The target is a bacterial DNA-binding transcriptional regulator of the AcrR family: MGRPREFDDTAAVDAAMEVFWRKGYEATTTQDLCDSTGLGRGSLYNAFGSKRGLYEAALRRYSVVGPQGQLEILERPGSVKERLRALMVWCVDVDMADPERKGCLAINAAVDASGRTSEIAELAHKQFVRLEQTICHLMAVGQSTGELSTERSPLQAARFFQSAYYGLRVLGKVTDDRAALLDVIEGTLSAL

The starting design is a 64-residue minibinder: MKTLEEIAREIALEYAKENGLTPINNQTYEYTYELDGEEYALFTFPFKKDGKIYIVSVRLPLER

Predicted structure:
């Protein structure tokens, strides 16, 4: 059964994504999704199959819109450490300025998907791999110019940085102590 | 007739000229990625200003 309804699916998914991001998967009700999308229950389930199906669609949408800010920062002129610092400071400031402390939807989804073979886990993993590859590129450049240590491979350095970056996204959901988060940033960068 | 790398280098050199950056070497780092169904090449070129390292990245779309 084909569905030629390309007209509003993105808007509906964006609205649902916001609710899932704010409330988490388990706490989001069908009524929440109807209210946010403007669709009746029948229309919602006819389009997406289930609450889980809509959540998967939201995560796919997030994988399209989420990386653009990160890439813009990581592509700015400057040293590798300046780019990486800008990314970490940006995420701390964005997360702490958010009155709902929503954090990163992909990280939140990964925590909810403790079963490693689920579609949710696969979608989150793809997004993590994309950022890892971008950071690995920068680490290779910084090592070749002498800015960064060569004690580790570029990939090892990228994985180290990314783990710290994601840790900041998690901590930023629950702390008001910006100075502590800045300590993590400087400690991470000093180890590169 | 220009390669994507040559186009990217010209863009980076124009930026460097406007901002007082000096090339470190002729090395180029290239990375390709996909975003929202479009493929891009990212070219990164190393420069210096006042003894400090600057890298300039130029993103160009790949033809499909």
């Amino acid at each position: 059964m084909g569905r030629p309804r390309e007209f509003d699916d993105t808007a509906a998914v964006d609205a649902a994504m916001e609710v899932f991001w704010r409330k988490g998967y388990e706490a989001t009700t069908t009524q929440d999704l109807c209210d946010s999308t403007g669709l009746g229950r029948g229309s919602l389930y006819n389009a997406f199959g289930s609450k889980r199906g809509l959540y998967e669609a939201a995560l796919r949408r997030y994988s399209v819109v989420g990386p653009q800010g990160q890439l813009e920062i990581l592509e700015r002129p400057g040293s590798v450490k300046e780019r990486l610092r800008a990314l970490m400071v940006w995420c701390v400031d964005v997360d702490m300025a958010d009155p709902e402390r929503k954090g990163c939807l992909a990280i939140n989804a990964a925590v909810d998907a403790s079963g490693r073979t689920s579609e949710i886990a696969e979608l989150a993993h793809k997004q993590f791999v994309r950022l890892e590859q971008t950071i690995c590129h920068l680490m290779a450049v910084g090592q070749s110019t002498g800015e960064l240590s060569t004690e580790r491979s570029p990939l090892q350095a990228a994985r180290f940085f990314q783990s710290a970056y994601y840790g900041l996204r998690v901590l930023g959901k629950v702390t008001d102590d910006r100075a502590a988060l800045l300590d993590v940033i400087e400690g991470t960068l000093s180890a590169l | 007739m220009k390669t994507l790398e040559e186009i990217a280098r010209e863009i980076a050199l124009e930026y460097a000229k406007e901002n007082g950056l000096t090339p470190i070497n002729n090395q180029t780092y290239e990375y390709t990625y996909e975003l929202d169904g479009e493929e891009y090449a990212l070219f990164t070129f190393p420069f210096k200003k006042d003894g400090k390292i600057y890298i300039v990245s130029v993103r160009l779309p790949l033809e499909r």

The site is largely helical. One side presents the target's Val64, Leu71 and Glu75, followed by a loop holding Pro77 and Gly78, then Arg83. The other runs from Arg130 through His137 and Val141 to Glu147. The binder covers this surface mainly with a three-stranded sheet.

All structures and effects on binding here are computed estimates, untested by experiment. Each step mutates the reference, meaning the best design so far.

Step 1, Y31R+L35Q, scores far below the starting design. In the binder's first strand, Tyr31 rests against the target's Gln133, Thr134 and His137, while Leu35 only grazes the area around target Val64. The variant has no reliable docked arrangement. Replacing nonpolar surface with flexible polar groups plausibly costs packing, though the two mutations cannot be judged separately.

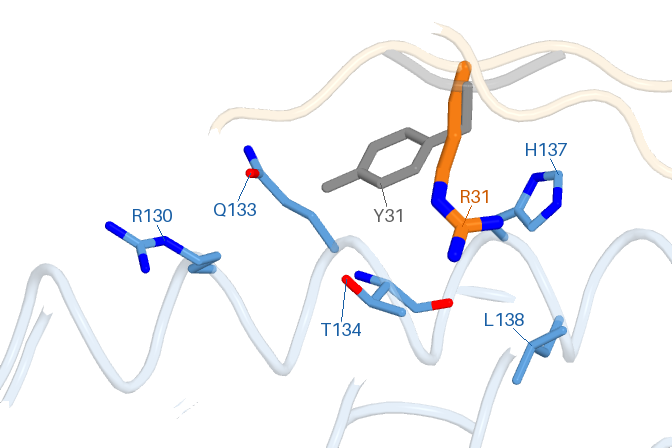
Y31R laid onto the reference pose near target Gln133, Thr134 and His137, with the old side chain gray, the new one orange and target residues blue. These views use one predicted model apiece and draw its polar contacts as dashes; a bond that most other predictions lack is treated as absent in the text.

With R59N in step 2, predicted binding is much weaker. Arg59, in the binder's third strand, forms a salt bridge with target Glu75. Asparagine is short and neutral, and the binder's placement becomes uncertain, suggesting that this position needs reach and positive charge.

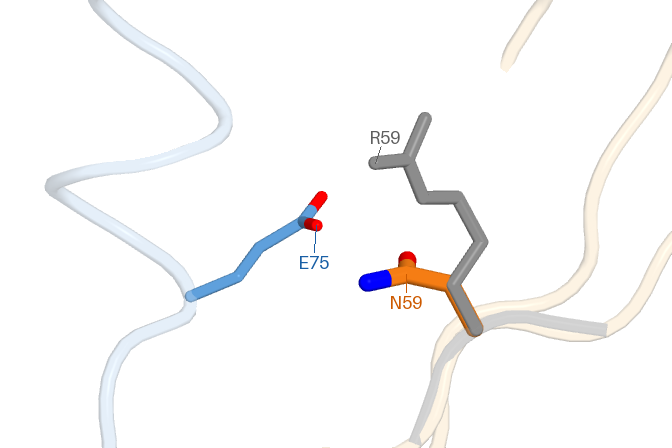
R59N overlaid on the reference pose beside target Glu75.

Step 3 introduces I53P, and the modelled interaction gets stronger. Ile53, in the third strand, lies against target Thr145 and Glu147. Proline keeps only Glu147, but binder Ile24 now meets Thr145, and binder Tyr54 reaches target Pro77. Proline restricts the backbone, which may seat its neighbors better. This variant becomes the reference.

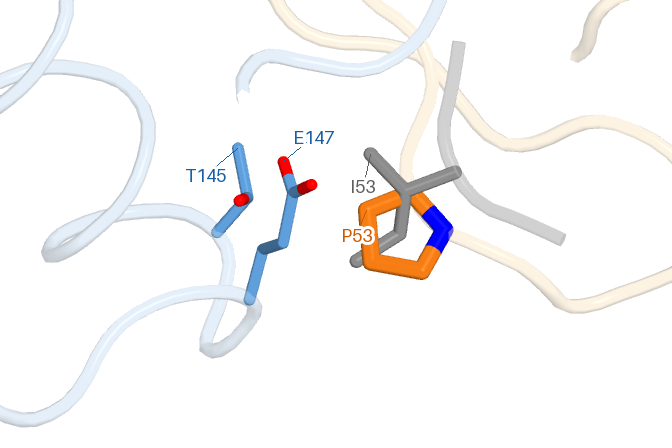
I53P with target Thr145 and Glu147.

In step 4, Y33D+P53Y+S57E is predicted to destabilize the complex severely, leaving no trustworthy pose. In the reference, binder Tyr33 touches target Leu71 and hydrogen-bonds to Glu75, while binder Ser57 touches Glu75 and hydrogen-bonds to target Arg83. Placing acids at both positions probably repels Glu75, although losing the binder's Pro53 may also matter.

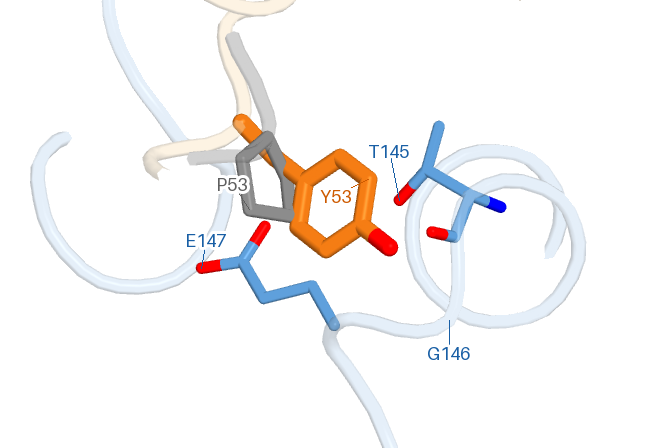
P53Y superimposed on the reference pose near target Thr145, Gly146 and Glu147.

Step 5 brings Y29F+Y31L, and predicted affinity is higher. In the binder's first strand, Phe29 gives up tyrosine's hydrogen bond to target Ser144, but still lies against Val141 and Ser144 and adds Ala140. Leu31 covers the same target residues as Tyr31: Gln133, Thr134 and His137. Nonpolar packing thus seems sufficient along this helix. Both mutations are carried forward, with their individual shares unknown.

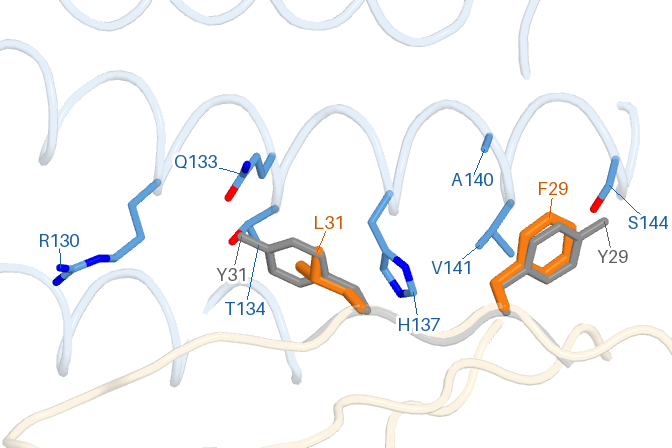
Y29F and Y31L along target Gln133, Thr134, His137, Ala140, Val141 and Ser144.

Q27N+T44L+S57W, in step 6, scores far below the reference. The binder's loop residue Gln27 only brushes target Ser144, but its Thr44, in the second strand, hydrogen-bonds to target His137, and its Ser57 to target Arg83. Leucine and tryptophan remove those hydroxyls and add bulk. Crowding between sheet and target could explain why no dependable pose emerges.

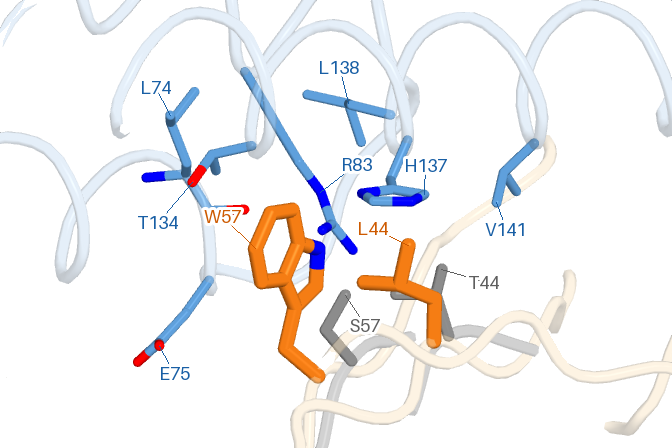
S57W and T44L among target Glu75, Arg83, His137 and Val141.

For F29N+P46L in step 7, the modelled interaction gets much weaker, and the docking is again uncertain. Binder Phe29 covers target Ala140 and Val141, a nonpolar patch that a small amide probably suits poorly. Binder Pro46 hardly reaches target Thr145, but replacing it could disturb the second strand.

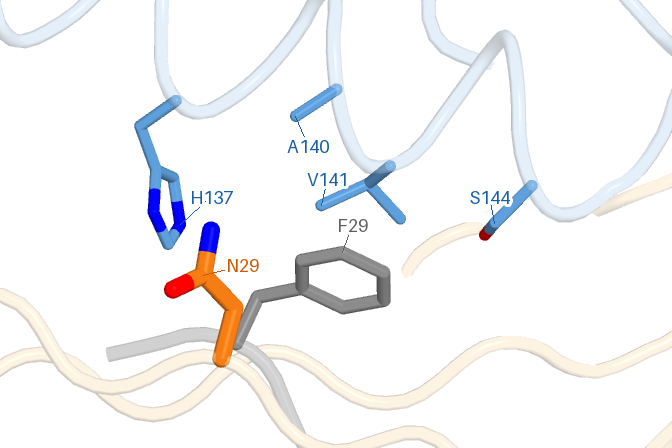
F29N placed on the reference pose by target Ala140, Val141 and Ser144.

Step 8 makes L31A alone, and predicted affinity is far lower. Ala31 still touches target His137 but no longer reaches Gln133 or Thr134, and binder Ser57 loses contact with target Glu75. Position 31 apparently needs enough bulk to span this part of the helix.

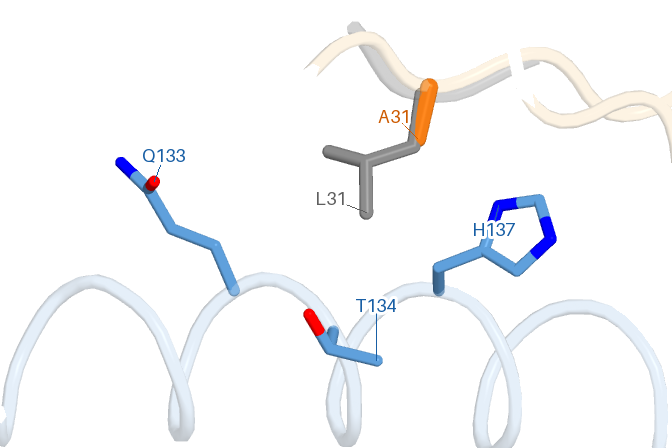
L31A facing target Gln133, Thr134 and His137.

In step 9, T44S+Y54F+I55V is predicted to stabilize the complex. Binder Ser44 keeps the hydrogen bond to target His137 while losing contact with Val141. Binder Phe54 lies on target Pro77 and Gly78, as tyrosine did. Binder Val55 no longer touches target Val80, but preserves the packing on Arg83 and Val141 and the backbone hydrogen bonds to Gly78 and Arg83. Smaller side chains may let the sheet settle more comfortably, though the contacts offer no clear explanation. All three enter the reference.

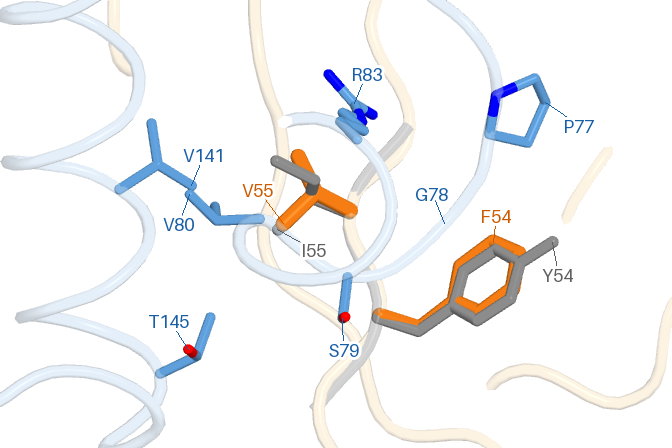
I55V and Y54F near target Pro77, Gly78, Val80, Arg83 and Val141.

F54Y, in step 10, leaves predicted binding essentially unchanged. Either ring rests on target Pro77 and Gly78, so the hydroxyl seems unimportant. The gain in step 9 therefore probably owes more to the other mutations. The reference keeps Phe54.

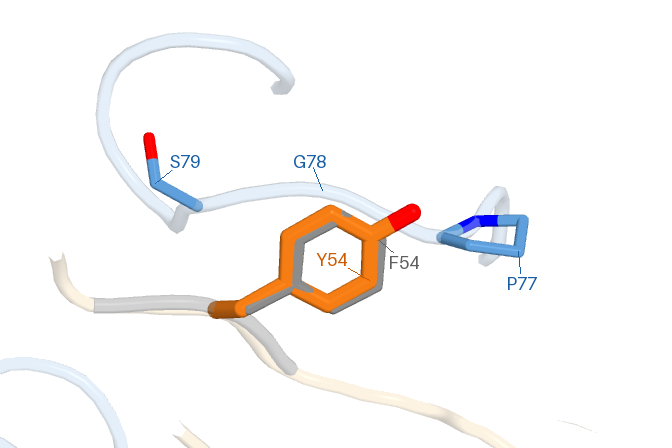
F54Y beside target Pro77, Gly78 and Ser79.

Step 11, V55T, scores about level with the reference. Threonine has nearly the shape of valine and keeps its packing on target Arg83 and Val141. The hydrogen bonds to target Gly78 and Arg83 use the binder's backbone, and they persist too. Val55 stays.

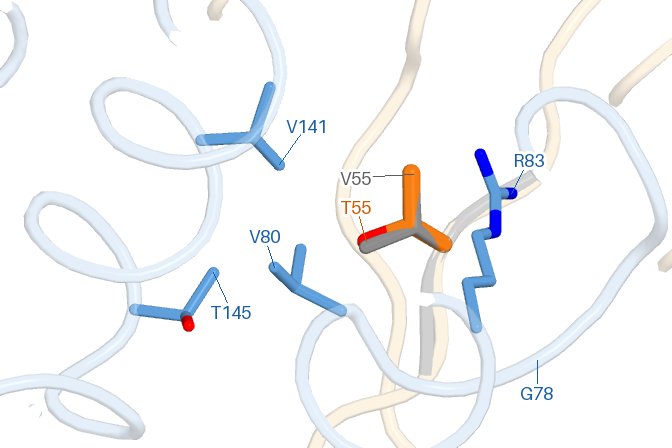
V55T among target Gly78, Val80, Arg83 and Val141.

With L31Y+V56D in step 12, predicted binding is much weaker. Tyr31 keeps leucine's contacts and adds a hydrogen bond to the backbone of target Arg130, while binder Ser57 slips off target Glu75. Asp56, like valine before it, makes little contact with the target. Since earlier designs accommodate Tyr31, aspartate is the likelier cause: it is a poor strand former and may distort the binder's third strand.

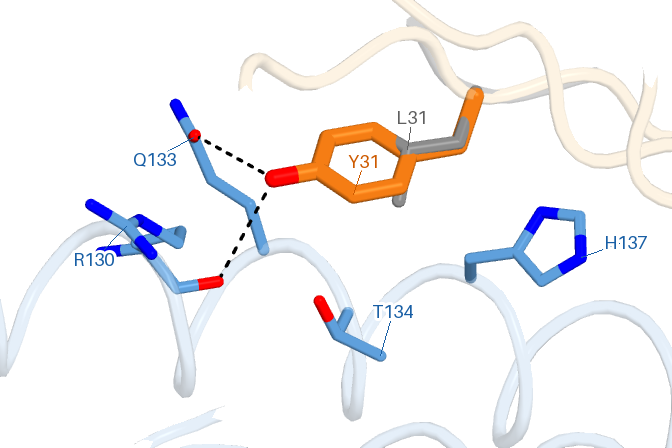
L31Y with target Arg130, Gln133, Thr134 and His137.

Step 13 combines F29P+E34A+V56E and is predicted to destabilize the complex greatly. No reliable pose is found. Proline removes the ring covering target Ala140 and Val141, along with a backbone NH in the binder's first strand. Binder Glu34 and Val56 only skim target Arg130 and Arg83, respectively, but an acid at 56 could again unsettle the fold.

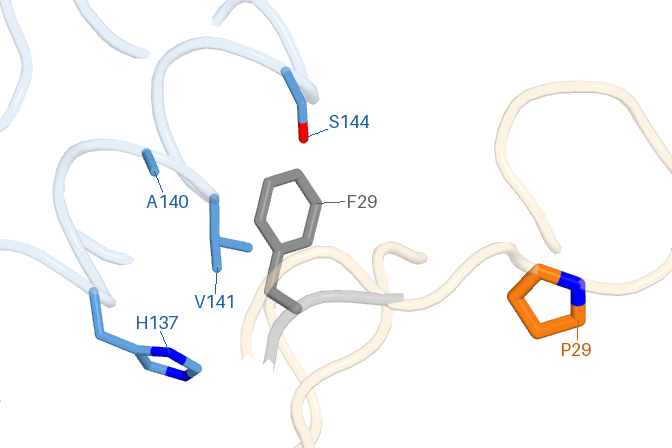
F29P overlaid on the reference pose near target Ala140, Val141 and Ser144.

L35E+V55F in step 14 makes the modelled interaction far weaker. Binder Glu35 trades leucine's contact with target Val64 for a salt bridge to Arg130. Binder Phe55 keeps its backbone hydrogen bonds and Val141 contact, but packs against target Ser79 and Val80 instead of Arg83. Meanwhile, binder Tyr33 loses target Leu71 and Glu75, and the salt bridge from binder Arg59 to Glu75 breaks. Either mutation might shift the sheet, and the new ion pair does not appear to compensate.

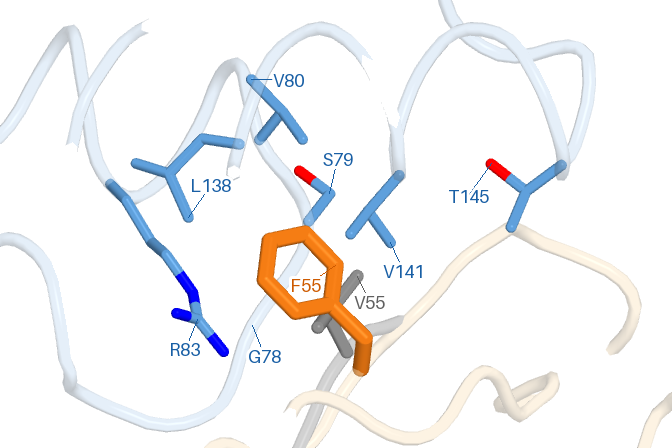
V55F among target Gly78, Ser79, Val80, Arg83 and Val141.

In step 15, F54N+R59K leaves predicted affinity about the same. Binder Asn54 loses target Pro77 but hydrogen-bonds to the backbone of Gly78, and binder Asn25 and Gln27 gain hydrogen bonds to target Ser144. Binder Lys59 maintains the salt bridge with target Glu75, supporting the inference from step 2 that a long, positive side chain is what counts. Neither mutation is kept.

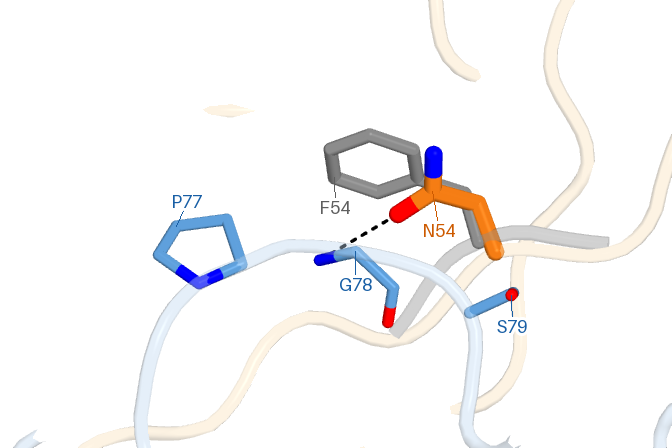
F54N next to target Pro77, Gly78 and Ser79.

The best design overall comes from step 9 and carries Y29F+Y31L+T44S+I53P+Y54F+I55V. It scores far above the start, with a confidently predicted interface: MKTLEEIAREIALEYAKENGLTPINNQTFELTYELDGEEYALFSFPFKKDGKPFVVSVRLPLER

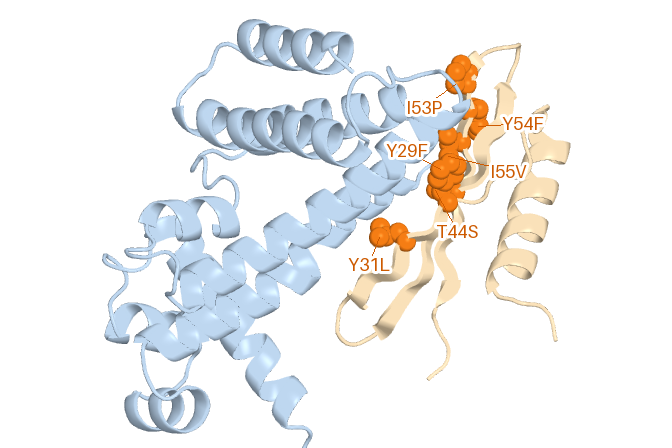
The final complex, with the target pale blue, the binder pale orange and side chains that differ from the start as orange spheres.

Against this target, the predictions favor nonpolar coverage of the helix from Gln133 to Ser144, supplied by the binder's Phe29 and Leu31. Target Glu75 is best met by arginine or lysine at binder position 59, with Tyr33 alongside. Small hydroxyl side chains at binder positions 44 and 57 suit target His137 and Arg83. Along the binder's third strand, proline is favored at 53, position 54 is permissive, and compact valine or threonine at 55 accompanies backbone pairing with target Gly78.

The predictions most clearly disfavor shrinking binder position 31 to alanine or putting a short, neutral residue at 59. Combined mutations also caution against acids facing target Glu75, bulky replacements at binder positions 44, 55 and 57, loss of the ring at 29, and proline at 29 or acids at 56 that may upset the sheet.